A minibinder against ribosomal RNA small subunit methyltransferase E

The starting design is an 80-residue minibinder that rests its N-terminal loop and second helix against ribosomal RNA small subunit methyltransferase E from Geovibrionaceae, possibly represented here by a single domain. All structures and binding effects below are computed, and however reasonable they look, none has been measured.

Target sequence: MNLLVLNQLEMHGGKAVVTDWRASHIRYVLKSAEGETIKAGILNGEIGKAVIEDISDSGVTVSFQPEKAPPEACDVSLILALPRPKAFRRILFGIVTAGVKDVHVINTWRVEKSYWQSPYLSDENINKYCLEALMQCRDTVMPDIHFYRFFTDFFEEGLPTIPEKRTRFIAHPYGDSGAFVRSPAAVAIGPEGGFIDRELETFIRAGFTPFSLGERILTTEHFVPFVLGSVSN

Starting binder sequence: PKEVDKTANFTREEKIETYIALLEEAKILIPIYEETKKEIKDSDDGDDLAILKDLASALEYTIHETLDRAEYLLDVILNM

Co-folded model of the target and the binder:
């Protein structure tokens, strides 16, 4: 934990009482003392400092002082075929770390039907995974994550919400290697087995340009963070 | 996070009517797909073949997605 993220609902008179794993981390991992200052922020709000006012077995009381706006969002939309549940959790860390705030998780032909039934996709778990990543990378702003159980619903309901300034790219082995994909961008990434030809044609007709990052084949789990690192800044 | 569902605000009765309409759509599309596949098998014209293969690909995808929508919607109906 590199940033204590506080929910606005925990705040009473500029103070919060932290009673969950964050309190245990402050006490036993950071080994912070009363009167110490740690980095903190309000969820979807400002970054600043928390002064530790009281440490007890029941919790840690902090007072929050705002200092600055959160990091600027990456000007990238990610369109991602739903990966294996455990890989998706890891990809979410990469998404948050890159500052990507617009995420469209889609269904495709080669996405396993069972992936949609995973408890990893519950609102509670997605919010938990994203919050953990925010606390690690020192950001406060939750990504907007939309799920589309049907491929064509993304094109009807999701694609129109993506800013037109975001140049549309699709990752594909036939794409030109050495194409320099940069923000502002909308980047589509397929499942482990790739998009089928019908799906690729649909993306191309929607204005997506195929690209390749090089000769080495990466698994989806590693490819997504690598692409987001390449297109950000 | 938000699941995008065009039928989310439909009544249970409207969901049932949509489910039936999806099955009727698949019933119409499947014979067309089968005839298209037969025309592909019988064709040796390269330009016609490319058009027929594109159509067959579109029909196959649409039929599968239509039936997947019906399956999902039935599950929603039964849990209302």
């Amino acid at each position: 934990m590199n940033l204590l993220v506080l929910n606005q609902l925990e705040m009473h008179g500029g103070k919060a009482v932290v009673t969950d794993w964050r309190a245990s981390h402050i006490r036993y991992v950071l080994k912070s003392a009363e009167g110490e200052t740690i980095k903190a922020g309000i969820l979807n709000g400002e970054i600043g400092k928390a002064v530790i006012e009281d440490i007890s077995d029941s919790g840690v009381t902090v007072s929050f002082q705002p200092e600055k706006a959160p990091p600027e969002a990456c000007d990238v939309s990610l369109i991602l075929a739903l990966p294996r549940p455990k890989a998706f959790r890891r990809i979410l860390f990469g998404i948050v770390t890159a500052g990507v705030k617009d995420v469209h998780v889609i269904n495709t032909w080669r996405v396993e039907k069972s992936y949609w039934q995973s408890p990893y996709l519950s609102d509670e778990n997605i919010n938990k995974y994203c919050l953990e990543a925010l606390m690690q990378c020192r950001d406060t702003v939750m990504p907007d994550i939309h799920f589309y159980r049907f491929f064509t619903d993304f094109f009807e309901e999701g694609l129109p919400t993506i800013p037109e300034k975001r140049t549309r790219f699709i990752a594909h082995p036939y794409g030109d290697s050495g194409a320099f994909v940069r923000s502002p961008a909308a980047v589509a990434i397929g499942p482990e087995g790739g998009f089928i030809d019908r799906e690729l044609e649909t993306f191309i007709r929607a204005g997506f340009t195929p690209f390749s990052l090089g000769e080495r084949i990466l698994t989806t789990e590693h490819f997504v963070p690598f692409v987001l690192g390449s297109v950000s800044n | 996070p938000k699941e995008v569902d065009k039928t989310a605000n439909f009544t249970r009765e409207e969901k049932i009517e949509t489910y039936i309409a999806l099955l009727e759509e698949a019933k119409i599309l499947i014979p067309i797909y089968e005839e298209t596949k037969k025309e592909i098998k019988d064709s040796d014209d390269g330009d016609d073949l490319a058009i027929l293969k594109d159509l067959a690909s579109a029909l196959e995808y649409t039929i599968h997605e239509t039936l997947d929508r019906a399956e999902y919607l039935l599950d929603v109906i039964l849990n209302m």

The binder's N-terminal loop runs alongside the target strand spanning I145 to Y148, pairing with it through backbone hydrogen bonds. Helix 2 lies across the target's W109, its loop and helix segment from R149 to D153, and a patch around R198. Each step mutates the binder and is compared with the parent, the best design up to that point.

Step 1. Y61→E replaces a helix 2 tyrosine that rests against target W109, F151, I196, R198 and E199 and hydrogen-bonds to E199. The mutation is predicted to weaken binding greatly, and the parent stays. No reliable bound arrangement emerges. Glutamate probably cannot fill this partly hydrophobic site, and it would bring a negative charge close to E199.

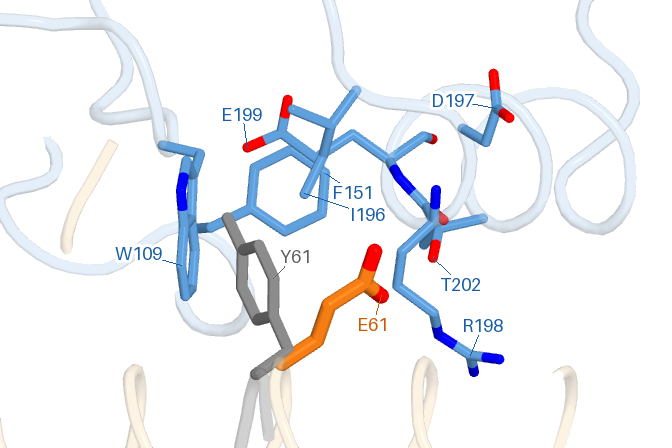
Y61→E laid onto the parent's pose near target W109, F151, I196, R198 and E199, with the old side chain gray, the new one orange and target residues blue. These views use one predicted model apiece and draw its polar contacts as dashes; the discussion ignores those that don't recur across predictions.

Step 2. P1→M changes the first residue, which touches target D123, I126 and F147. The variant outperforms in silico and becomes the parent. M1 lies against L121 and F147, and its backbone hydrogen-bonds to D123. Next door, binder K2 gains a salt bridge with target D144 but loses its backbone bond to I145. A flexible hydrophobic side chain may settle here more easily than the proline ring.

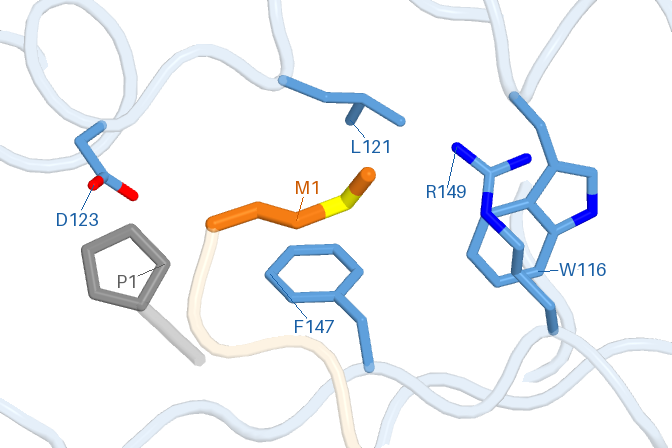
P1→M near target L121, D123 and F147, with the old binder laid onto the new pose.

Step 3. K2→N removes the lysine that pairs with target D144, touches H146 and bonds to F147 through its backbone. This is expected to reduce affinity, so K2 remains. Asparagine keeps the backbone bond and hydrogen-bonds to H146, which apparently does not make up for the lost salt bridge.

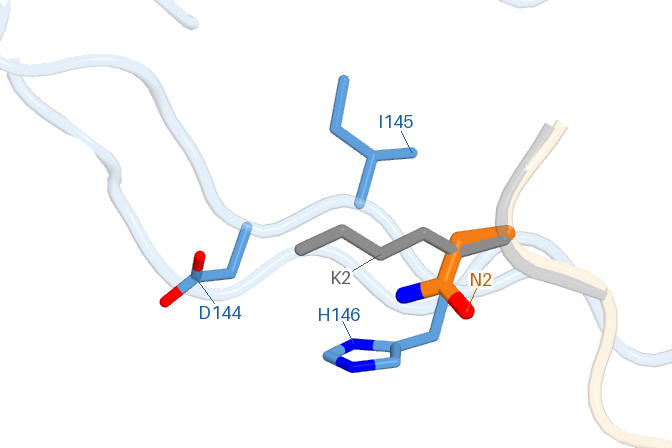
K2→N beside target D144, I145 and H146.

Step 4. H64→K alters a helix 2 residue whose only partner is target W109. The variant underperforms in silico and is set aside. Lysine still touches W109, so the contacts offer no clear explanation. A flat ring may simply suit the tryptophan better than a flexible, charged chain.

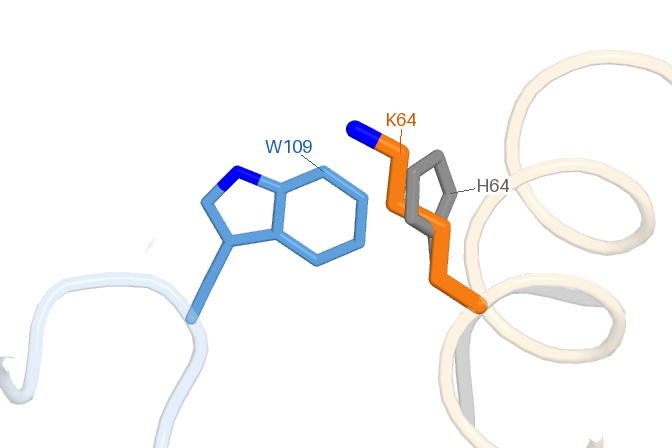
H64→K next to target W109.

Step 5. K6→P replaces a loop lysine that forms salt bridges with target D153 and E156 and brushes E157. Predicted binding is much weaker, and the mutation is dropped. The binder cannot be placed on the target with confidence. Proline removes the positive charge facing an acidic patch and also restricts the backbone, and either effect could be responsible.

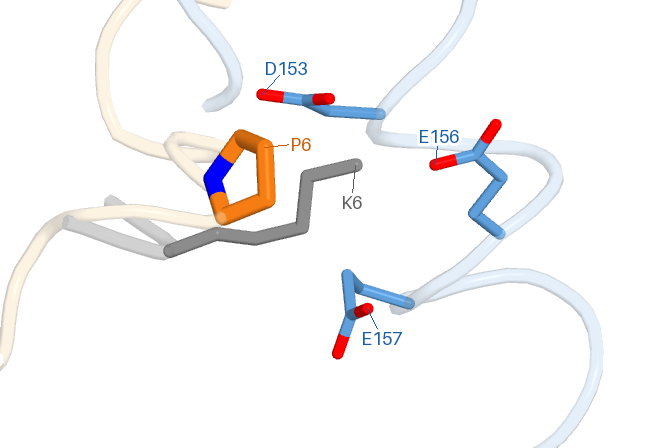
K6→P laid onto the parent's pose, facing target D153, E156 and E157.

Step 6. K2→L puts a hydrophobic residue in place of the lysine that contacts target D144, H146 and F147. The change is predicted to weaken binding and is not kept. Only the backbone bond to F147 survives at this position, while binder M1 loses its contact with L121 and its hydrogen bond to D123. As with asparagine, the missing charge pair is a likely cost.

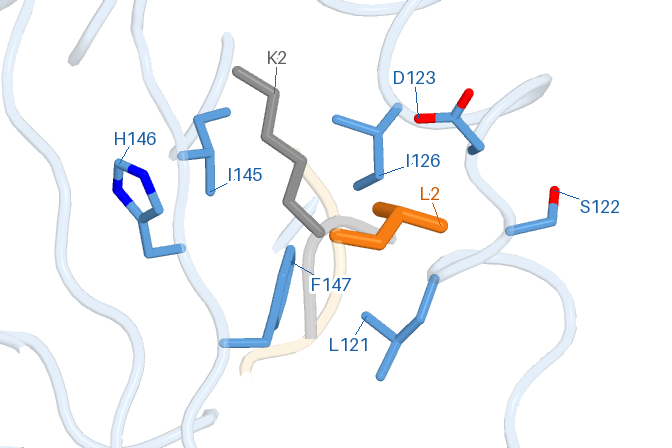
K2→L with target L121, D123, I145, H146 and F147.

Step 7. E65→V changes a helix 2 glutamate that lies against target F150 and T152 and hydrogen-bonds both to T152 and to the backbone of F151 and T152. A large drop in affinity is expected, and E65 is retained. The variant yields no dependable pose. Valine cannot accept those hydrogen bonds, and its branched shape is also less favorable in a helix.

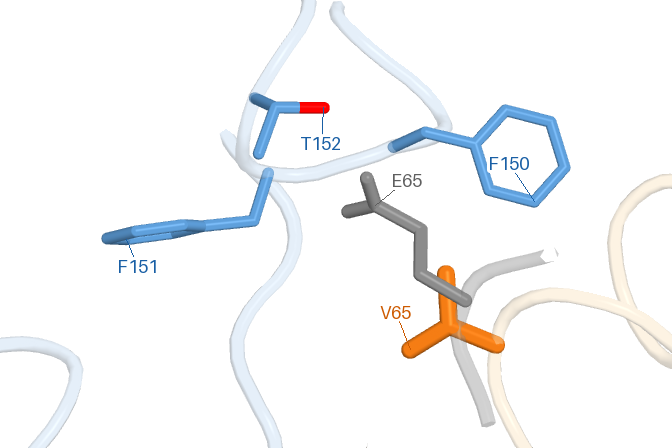
E65→V near target F150, F151 and T152.

Step 8. E65→Q swaps the same glutamate, with its bonds to target F151 and T152, for a neutral residue of similar size. The variant underperforms by a wide margin in silico, leaving the parent unchanged. Q65 only grazes F150 and F151. Binder M1 gains a backbone bond to target L121, but helix 2 loses the contacts of S57 with R198, E60 with W109 and Y61 with F151. Taken with step 7, this suggests that the site needs the carboxylate itself, a strong acceptor for backbone NH groups.

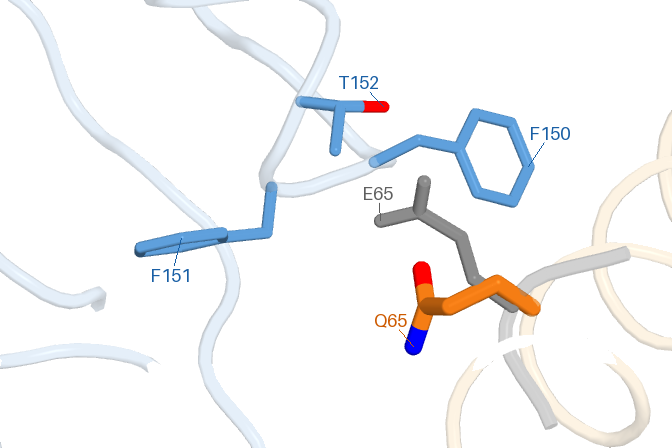
Target F150, F151 and T152 around the E65→Q mutation.

Step 9. M1→W enlarges the residue that touches target L121 and F147 and bonds to D123. This is predicted to weaken binding sharply, so methionine stays. W1 hydrogen-bonds to D123 and the L121 backbone and lies against D123, I126, I145 and F147. Binder K2 regains its backbone bond to I145 but loses D144, and binder E71 loses a salt bridge with target K113. The bulky ring may shift the binder, though the contacts hardly account for so large a decline.

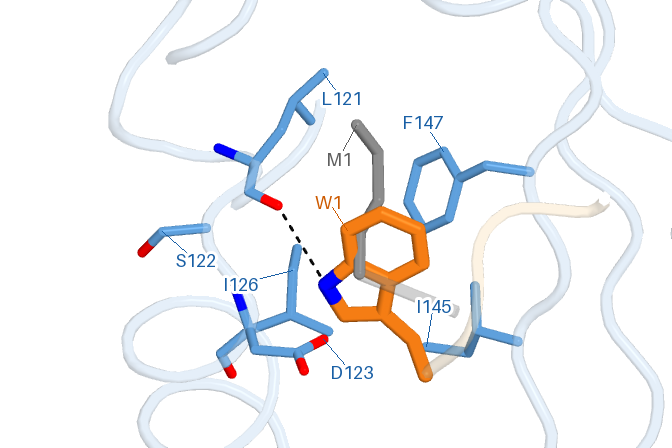
M1→W near target L121, D123, I126, I145 and F147, with the old binder laid onto the new pose.

Step 10. R69→S shortens a helix 2 residue that leans on target F150, hydrogen-bonds to T152 and forms a salt bridge with D153. Expected affinity falls steeply, and the parent is kept. No trustworthy complex is obtained. Serine presumably lacks both the reach and the charge to serve these partners.

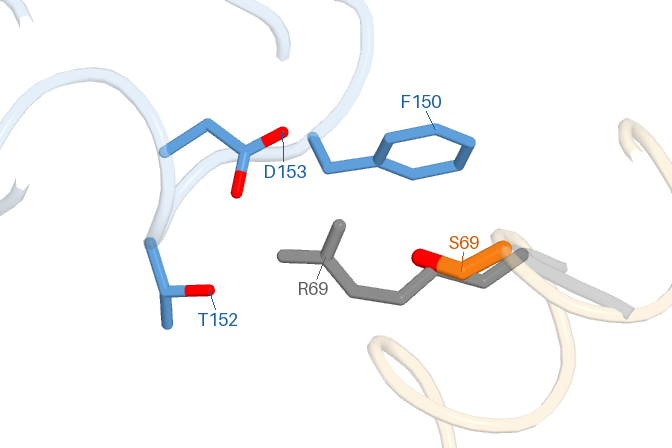
R69→S laid onto the parent's pose beside target F150, T152 and D153.

Step 11. D68→Y replaces an aspartate that forms a salt bridge with target K113. Predicted binding is essentially unchanged, and D68 is carried forward. The tyrosine lies against K113, R149 and F150, so the added packing may roughly offset the lost charge pair.

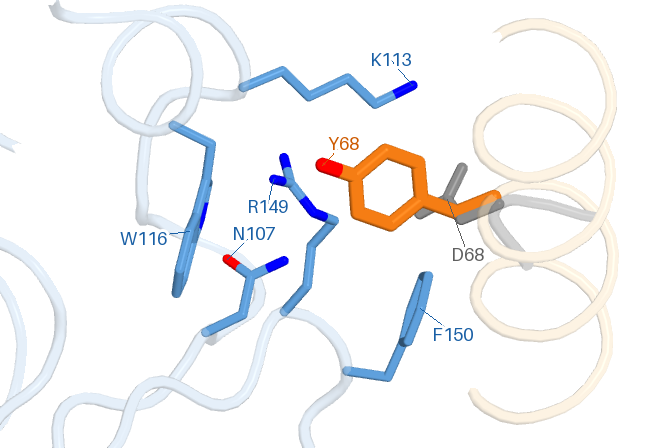
D68→Y near target K113, R149 and F150.

Step 12. Y72→D exchanges a tyrosine resting on target R149 and F150 for a small acid. The mutation is expected to reduce affinity greatly and is discarded. The binding mode becomes uncertain. Although aspartate could in principle pair with R149, the broad ring surface seems to matter more here.

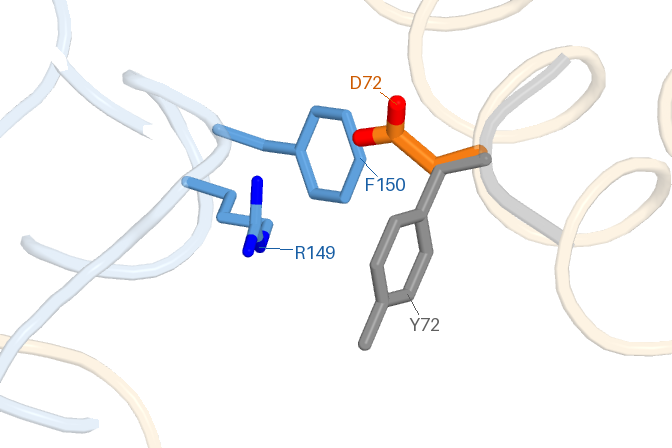
Y72→D laid onto the parent's pose by target R149 and F150.

Step 13. V4→Q changes a loop valine that bonds to the backbone of target F147 and touches Y148 and E157. The variant underperforms in silico, so valine remains. Glutamine keeps the backbone bond and the Y148 contact but loses E157. Compact, branched valine probably fits better and favors the extended backbone that strand pairing requires.

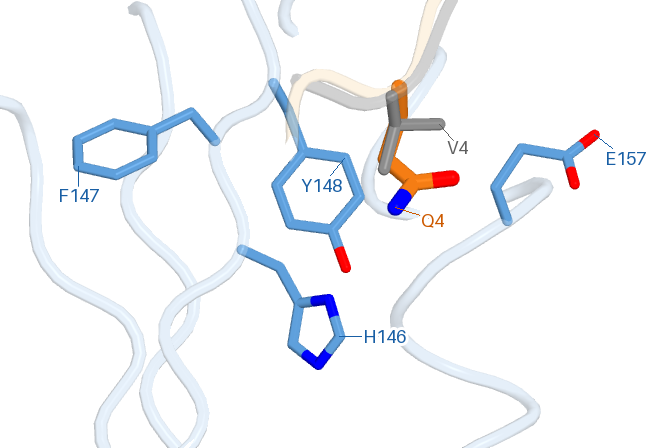
V4→Q alongside target F147, Y148 and E157.

Step 14. M1→F places a phenyl ring where methionine meets target L121, D123 and F147. Binding is predicted to weaken, and the parent stands. F1 touches L121, D123, I126 and F147 but lacks the backbone hydrogen bond to D123. Since proline, tryptophan and phenylalanine all trail methionine, this spot appears to prefer a pliable chain to a ring.

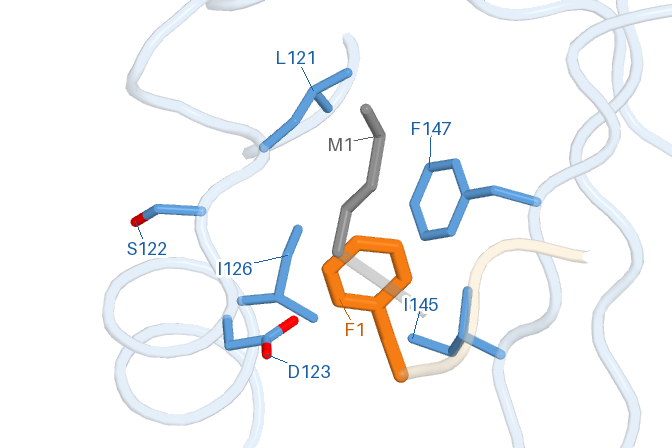
M1→F near target L121, D123, I126 and F147, with the old binder laid onto the new pose.

Step 15. E3→R reverses the charge of a loop residue that lies against target R149 and forms a salt bridge with it. The mutation is expected to enhance affinity, and this variant becomes the parent. R3 forms a salt bridge with D123, hydrogen-bonds to the L121 backbone and rests on F147. Binder M1 gives up its L121 contact and D123 hydrogen bond to lie against D123 and I126, while K2 trades its D144 salt bridge for the backbone bond to I145. Arginine's length and hydrogen-bond donors likely tie the loop down better than the old charge pair.

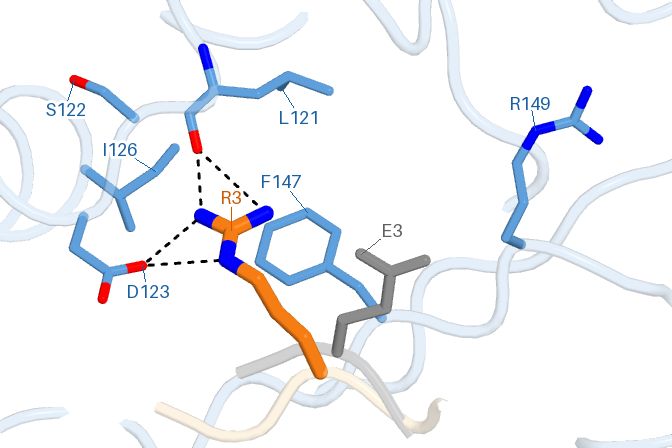
E3→R among target L121, D123, F147 and R149.

Step 16. K2→N is tested on the new parent, where lysine touches target H146 and bonds to the backbone of I145 and F147. The variant performs about equally in silico, and K2 is kept. Asparagine preserves these contacts and adds a hydrogen bond to H146. The contrast with step 3 probably arises because there is no longer a D144 salt bridge to lose.

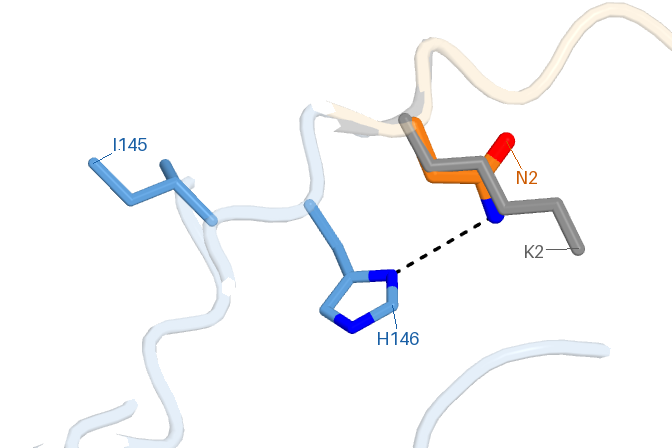
K2→N in the R3 parent, beside target I145 and H146.

The best design carries P1→M + E3→R. It far outperforms the starting design in silico, and its interface is predicted with confidence.

Final binder sequence: MKRVDKTANFTREEKIETYIALLEEAKILIPIYEETKKEIKDSDDGDDLAILKDLASALEYTIHETLDRAEYLLDVILNM

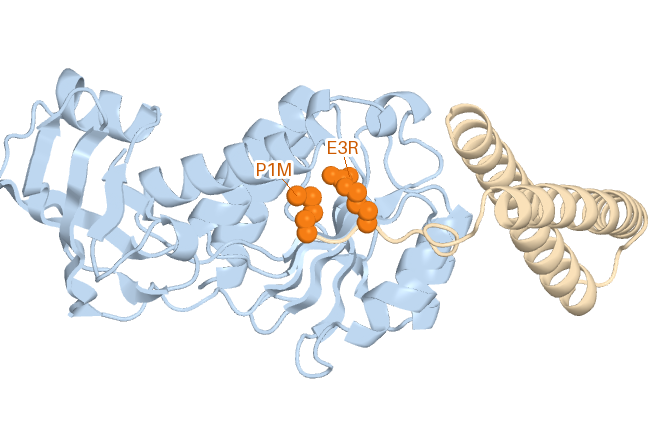
The final complex, with the target pale blue, the binder pale orange and the side chains that differ from the start as orange spheres.

For this target, the predictions favor a helix with aromatic residues at binder positions 61 and 72, the first facing target W109, F151 and I196 and the second facing R149 and F150. Between them, they favor a carboxylate at 65 for the backbone of target F151 and T152, and a long basic residue at 69 for D153. Histidine is preferred to lysine at 64, while 68 accepts aspartate or tyrosine.

In the binder's N-terminal loop, the predictions favor backbone pairing with target I145 and F147, a flexible hydrophobic residue at 1, arginine at 3 to reach D123 and L121, valine at 4, and lysine at 6 opposite D153 and E156. Lysine at 2 seems to matter mainly when it reaches target D144. The changes they disfavor most are acids in place of the two tyrosines, neutral residues at 65, serine at 69, proline at 6 and tryptophan at 1, even though that large ring makes extra contacts.